A binder for this site on the DUF1820 domain-containing protein faces a mixed chemical problem: it must cover aromatic and aliphatic side chains while accommodating the acidic and basic groups among them. The binder here is an antibody Fv. All structures and outcomes are computed predictions, and none comes from an assay.

Target sequence: MAAKPIYRVVFHQQGEVWELYAREIFQSDLWGFIEIEEFVFQDGSKLVVDPSADKLRHTFDGVTRSYLPINSIVRIDEVEREGPARAVKSEGRIAEFPRAPMPPPKGER

Starting Fv: VH: QVQLQESGPGLVKPSQTLSLTCSFSGFSFNTGVQLIGWIRQPSGKGLEWLAHIYYSGYEIYNPSLKSRLTISKDTSKNQVSLKITSVTAADTAVYFCAHQEPGEPGFSYWGQGTLVTVSS VL: DIQMTQSTSSLSASVGDRVTITCRASQSIRKHLNWYQQKPGKAVKLLIYYASTLQSGVPSRFSGSGSGTDYTLTISSLQQEDFATYFCQQNLSISFTFGQGTKLEIK

Numbering runs sequentially along each chain. Each mutant is compared with the reference, the best design so far, initially the starting Fv.

## Heavy-chain Y54K

Can lysine replace heavy-chain Tyr54, which rests against target Ile70 from CDR-H2? The mutant scores below the reference and is set aside. No reliable pose emerges, but a charged, flexible side chain plausibly covers isoleucine less well than a ring.

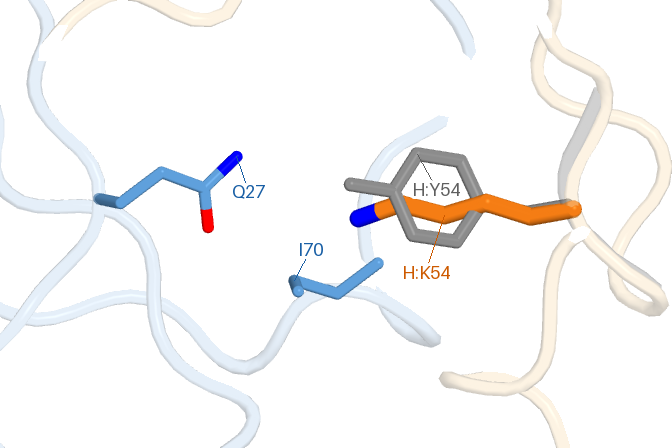
Heavy-chain Y54K overlaid on the reference pose near target Gln27 and Ile70, with the old side chain gray, the new one orange and target residues blue. Dashes in these pictures mark polar contacts in a single prediction; the text counts only contacts that most of the models share.

## Heavy-chain P102D

What happens when heavy-chain Pro102 in CDR-H3, grazing target Trp31, becomes aspartate? The mutant ranks higher and becomes the reference. Aspartate also only grazes Trp31, so the contacts leave the gain unexplained.

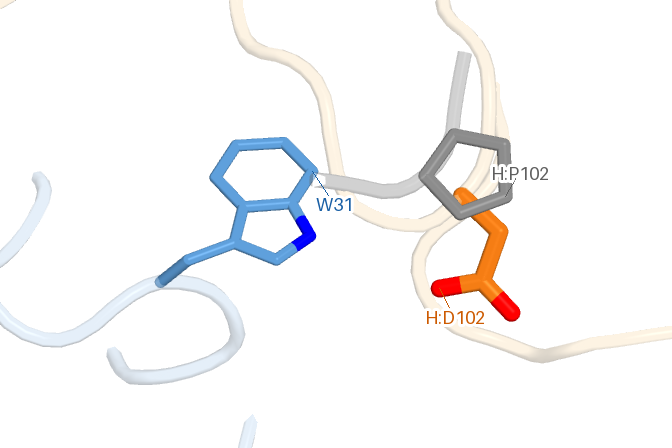
Heavy-chain P102D beside target Trp31.

## Heavy-chain Y54F and S56Y

Heavy-chain Tyr54 now hydrogen-bonds to target Gln27 besides touching Ile70, while its neighbor Ser56 brushes target Ile73. How do phenylalanine and tyrosine, respectively, fare? They score far below the reference, with no dependable pose. The lost hydroxyl at 54 or added bulk at 56 could be responsible.

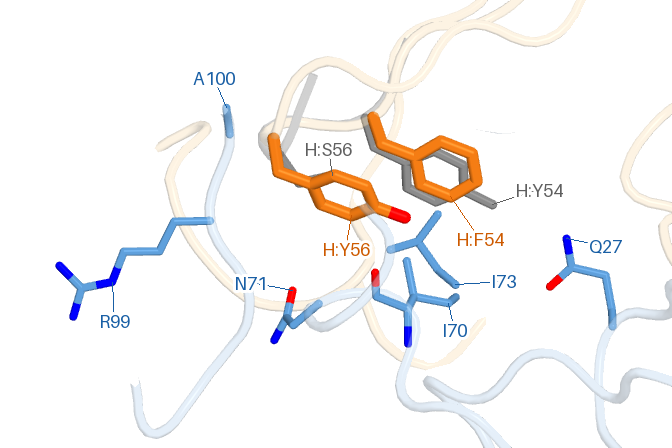
Heavy-chain Y54F and S56Y overlaid on the reference pose near target Gln27, Ile70, Asn71 and Ile73.

## Heavy-chain Y54N and light-chain Y50T

What if heavy-chain Tyr54, contacting target Gln27 and Ile70, becomes asparagine, while light-chain Tyr50 in CDR-L2, skimming target Asp29, becomes threonine? The pair is predicted to be strongly deleterious. The pose is uncertain; losing aromatic surface may matter, but neither substitution is isolated.

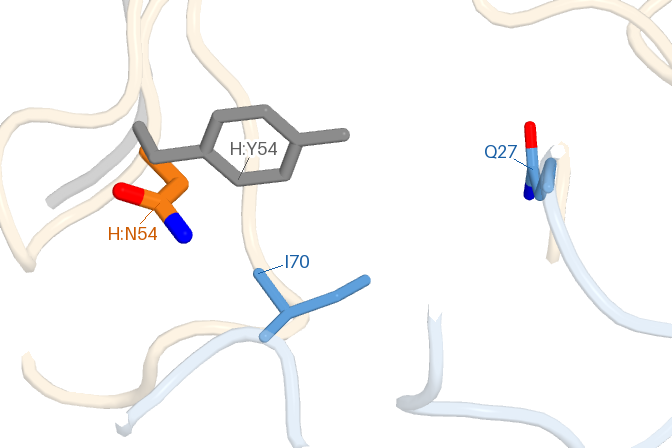
Heavy-chain Y54N with target Gln27 and Ile70.

## Light-chain I94L

Light-chain Ile94 in CDR-L3 lies against target Ile25. What does its isomer leucine do? The mutant ranks far lower and cannot be placed confidently. Since hydrophobicity hardly changes, the position of the side chain's branch probably matters.

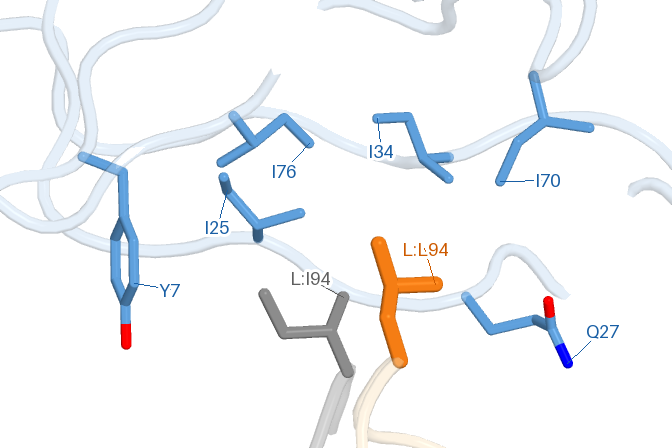
Light-chain I94L among target Ile25, Ile34, Ile70 and Ile76.

## Heavy-chain Y54P and light-chain R30H

Heavy-chain Tyr54 meets target Gln27 and Ile70; light-chain Arg30 in CDR-L1 forms salt bridges with target Asp29 and Glu35, near the like-charged Arg65. What follows from proline and histidine, respectively? The mutant scores far below the reference, its pose unresolved. Proline removes the aromatic ring and histidine is mostly uncharged, so either could contribute.

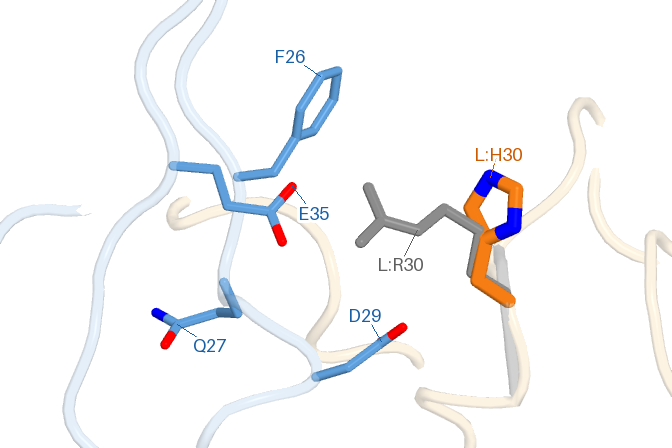
Light-chain R30H overlaid on the reference pose near target Asp29 and Glu35.

## Heavy-chain P105M

How does methionine compare with heavy-chain Pro105, which sits against target Trp31 from CDR-H3? The substitution is predicted to be highly deleterious. No trustworthy pose results; proline may both shape the loop and offer the indole a compact surface.

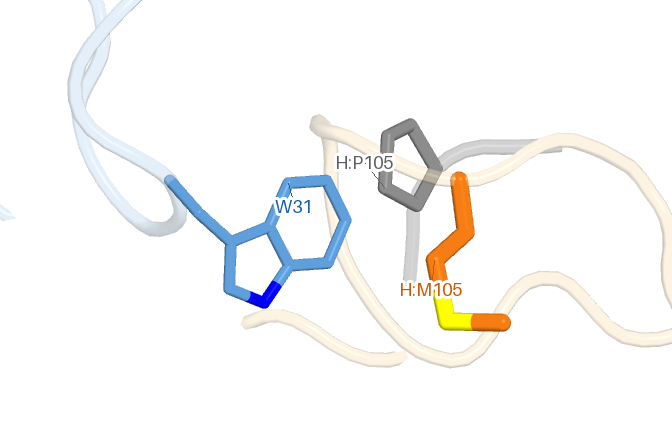
Heavy-chain P105M overlaid on the reference pose beside target Trp31.

## Light-chain S95Y

Light-chain Ser95 in CDR-L3 has no consistent target contact. What does tyrosine change? This mutant scores far above the reference and replaces it. The ring lies against target Tyr7 and Glu78, with a hydrogen bond to Glu78, and heavy-chain Val33 gains contact with target Gly32. Tyrosine apparently reaches strand surface that serine cannot.

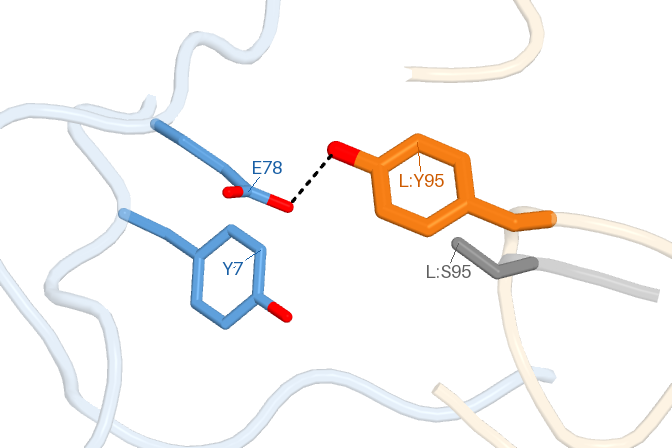
Light-chain S95Y with target Tyr7 and Glu78.

## Light-chain Y95K

What if light-chain Tyr95, engaging target Tyr7 and Glu78, becomes lysine? The mutant ranks far lower, so tyrosine stays. Lysine touches and hydrogen-bonds to Tyr7 and forms a salt bridge with Glu78, but the pose shifts. Losses include the salt bridge from heavy-chain Lys66 to target Asp77. Charge pairing seems unable to replace the ring's fit.

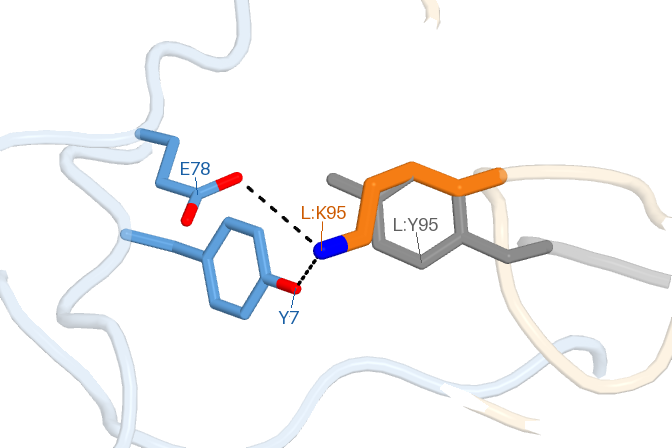
Light-chain Y95K with target Tyr7 and Glu78.

## Heavy-chain Y55N and Y58L

In CDR-H2, heavy-chain Tyr55 lacks a steady partner, while Tyr58 covers target Ile70, Ile73, Arg75 and Ile76. How do asparagine and leucine, respectively, perform? The pair is predicted to be beneficial, and both enter the reference. Asn55 just reaches target Asn71, and Leu58 retains Ile73 and Arg75. These contacts do not explain the gain, and neither substitution can be credited alone.

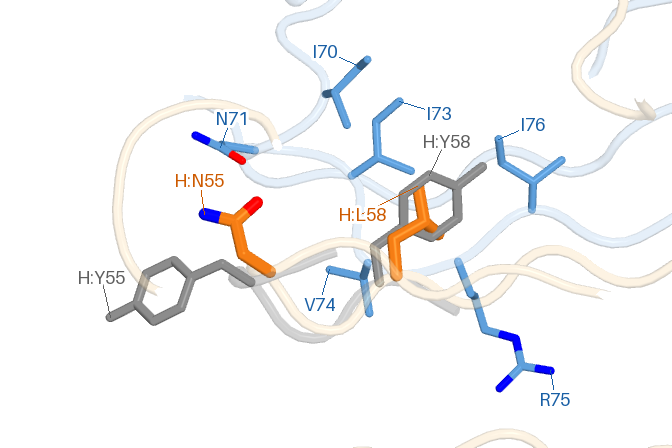
Heavy-chain Y55N and Y58L near target Ile70, Asn71, Ile73, Arg75 and Ile76.

## Heavy-chain V33M and E104W

Heavy-chain Val33 in CDR-H1 nestles against target Trp31, Gly32 and Ile70; heavy-chain Glu104 in CDR-H3 brushes Trp31. What comes of enlarging them to methionine and tryptophan? The mutant scores below the reference. Met33 spreads onto target Gln27, Phe33 and Ile34, while Trp104 finds no steady partner. Heavy-chain positions 33 and 105 lose their packing against target Trp31, which, with lost polar contacts, may outweigh the gains.

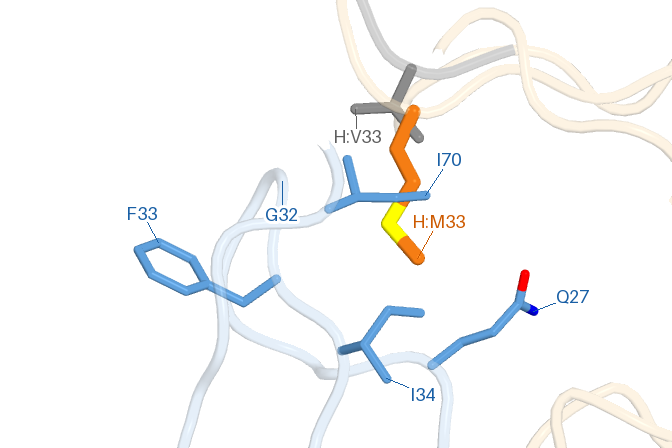
Heavy-chain V33M near target Gln27, Gly32, Phe33, Ile34 and Ile70, with the reference overlaid on the new pose.

## Heavy-chain D102E and E104V

Heavy-chain Asp102 now hydrogen-bonds to target Trp31, which heavy-chain Glu104 only skims. Do glutamate and valine, respectively, change the ranking? The pair is predicted to be neutral and is not kept. Glu102 preserves the bond and adds packing, while Val104 remains peripheral, suggesting that either acid serves at 102.

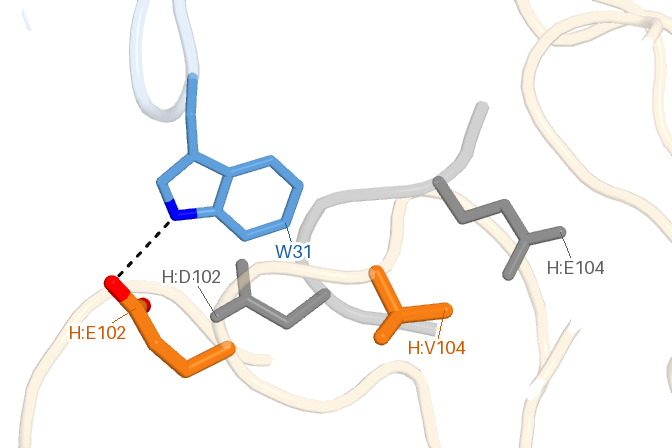
Heavy-chain D102E and E104V beside target Trp31.

## Light-chain L92H

Light-chain Leu92 in CDR-L3 leans on target Phe26 and shares a backbone hydrogen bond with Gln27. What does histidine do here? It scores about level with the reference, which stays. Both contacts persist, consistent with a backbone bond that depends little on the side chain.

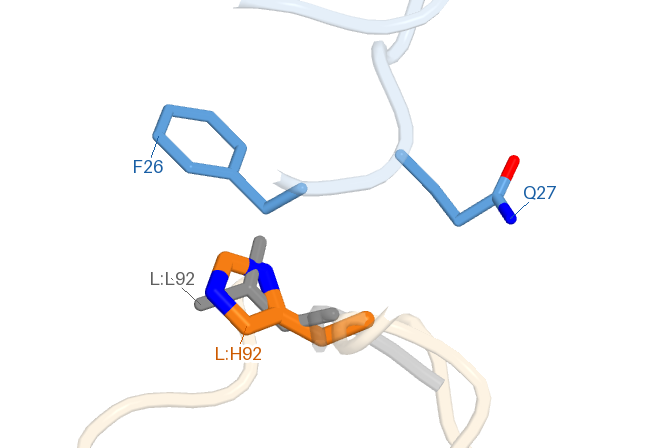
Light-chain L92H with target Phe26 and Gln27.

## Heavy-chain E104V and light-chain L92Y

What if valine replaces heavy-chain Glu104, at the edge of target Trp31, while tyrosine replaces light-chain Leu92, against target Phe26 and Gln27? The ranking is essentially unchanged, and neither is adopted. Local contacts survive, suggesting tolerant positions. Elsewhere, heavy-chain Tyr54 loses its hydrogen bond to target Gln27, and light-chain Tyr50 gains one to target Asp29.

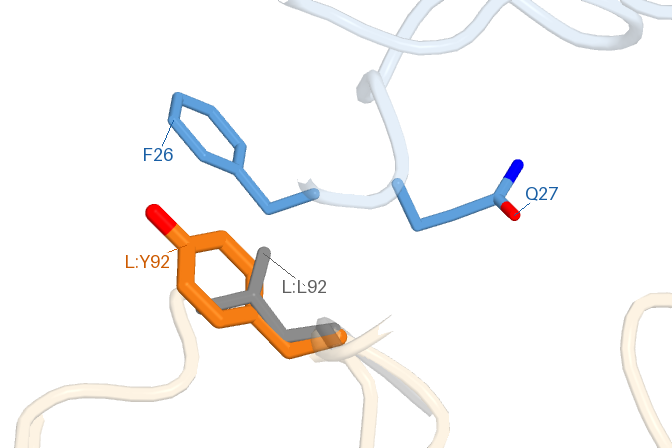
Light-chain L92Y near target Phe26 and Gln27, with the reference overlaid on the new pose.

## Heavy-chain L58M

Heavy-chain Leu58 contacts target Ile73 and Arg75. How does the longer methionine fare? It ranks alongside the reference, so leucine stays. Methionine also reaches target Ile76, but that extra coverage appears to add little.

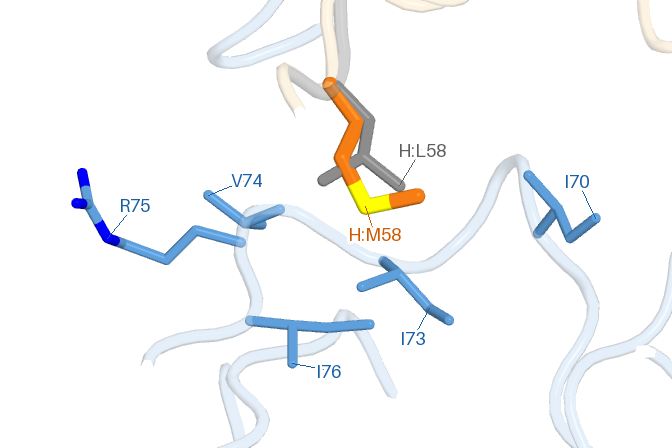
Heavy-chain L58M near target Ile73, Arg75 and Ile76, with the reference overlaid on the new pose.

## What the predictions favor

The best design carries heavy-chain Y55N, Y58L and P102D with light-chain S95Y. It ranks far higher than the start and has a confidently predicted interface.

Final Fv: VH: QVQLQESGPGLVKPSQTLSLTCSFSGFSFNTGVQLIGWIRQPSGKGLEWLAHIYNSGLEIYNPSLKSRLTISKDTSKNQVSLKITSVTAADTAVYFCAHQEDGEPGFSYWGQGTLVTVSS VL: DIQMTQSTSSLSASVGDRVTITCRASQSIRKHLNWYQQKPGKAVKLLIYYASTLQSGVPSRFSGSGSGTDYTLTISSLQQEDFATYFCQQNLSIYFTFGQGTKLEIK

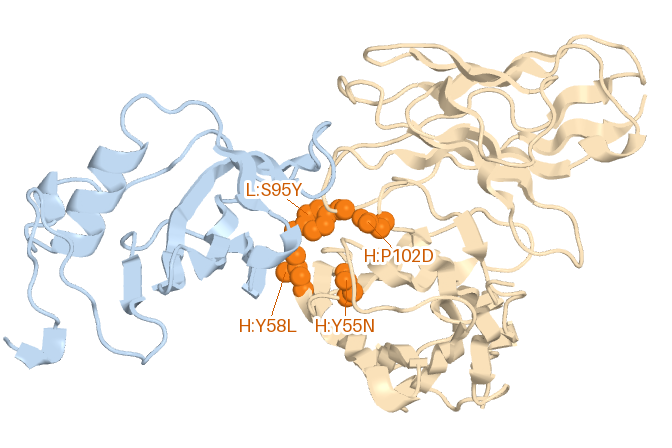
The final complex, with the target pale blue, the binder pale orange and side chains that differ from the start as orange spheres.

Among light-chain positions, the predictions favor tyrosine at 95 against target Tyr7 and Glu78, and isoleucine at 94, now against target Ile76. Arginine at 30 complements target Asp29 and Glu35, though it is never changed alone. Position 92 bonds through its backbone and accepts leucine, histidine or tyrosine.

Among heavy-chain positions, they favor tyrosine at 54 against target Gln27 and Ile70, and leucine or methionine at 58 over target Ile73 and Arg75. Around target Trp31, they favor heavy-chain Pro105, an acid at 102 and, less certainly, compact Val33.

They disfavor replacing heavy-chain Tyr54 or Pro105, moving the branch of light-chain Ile94, and trading the ring of light-chain Tyr95 for a positive charge. Additional contacts alone do not ensure stronger predicted binding.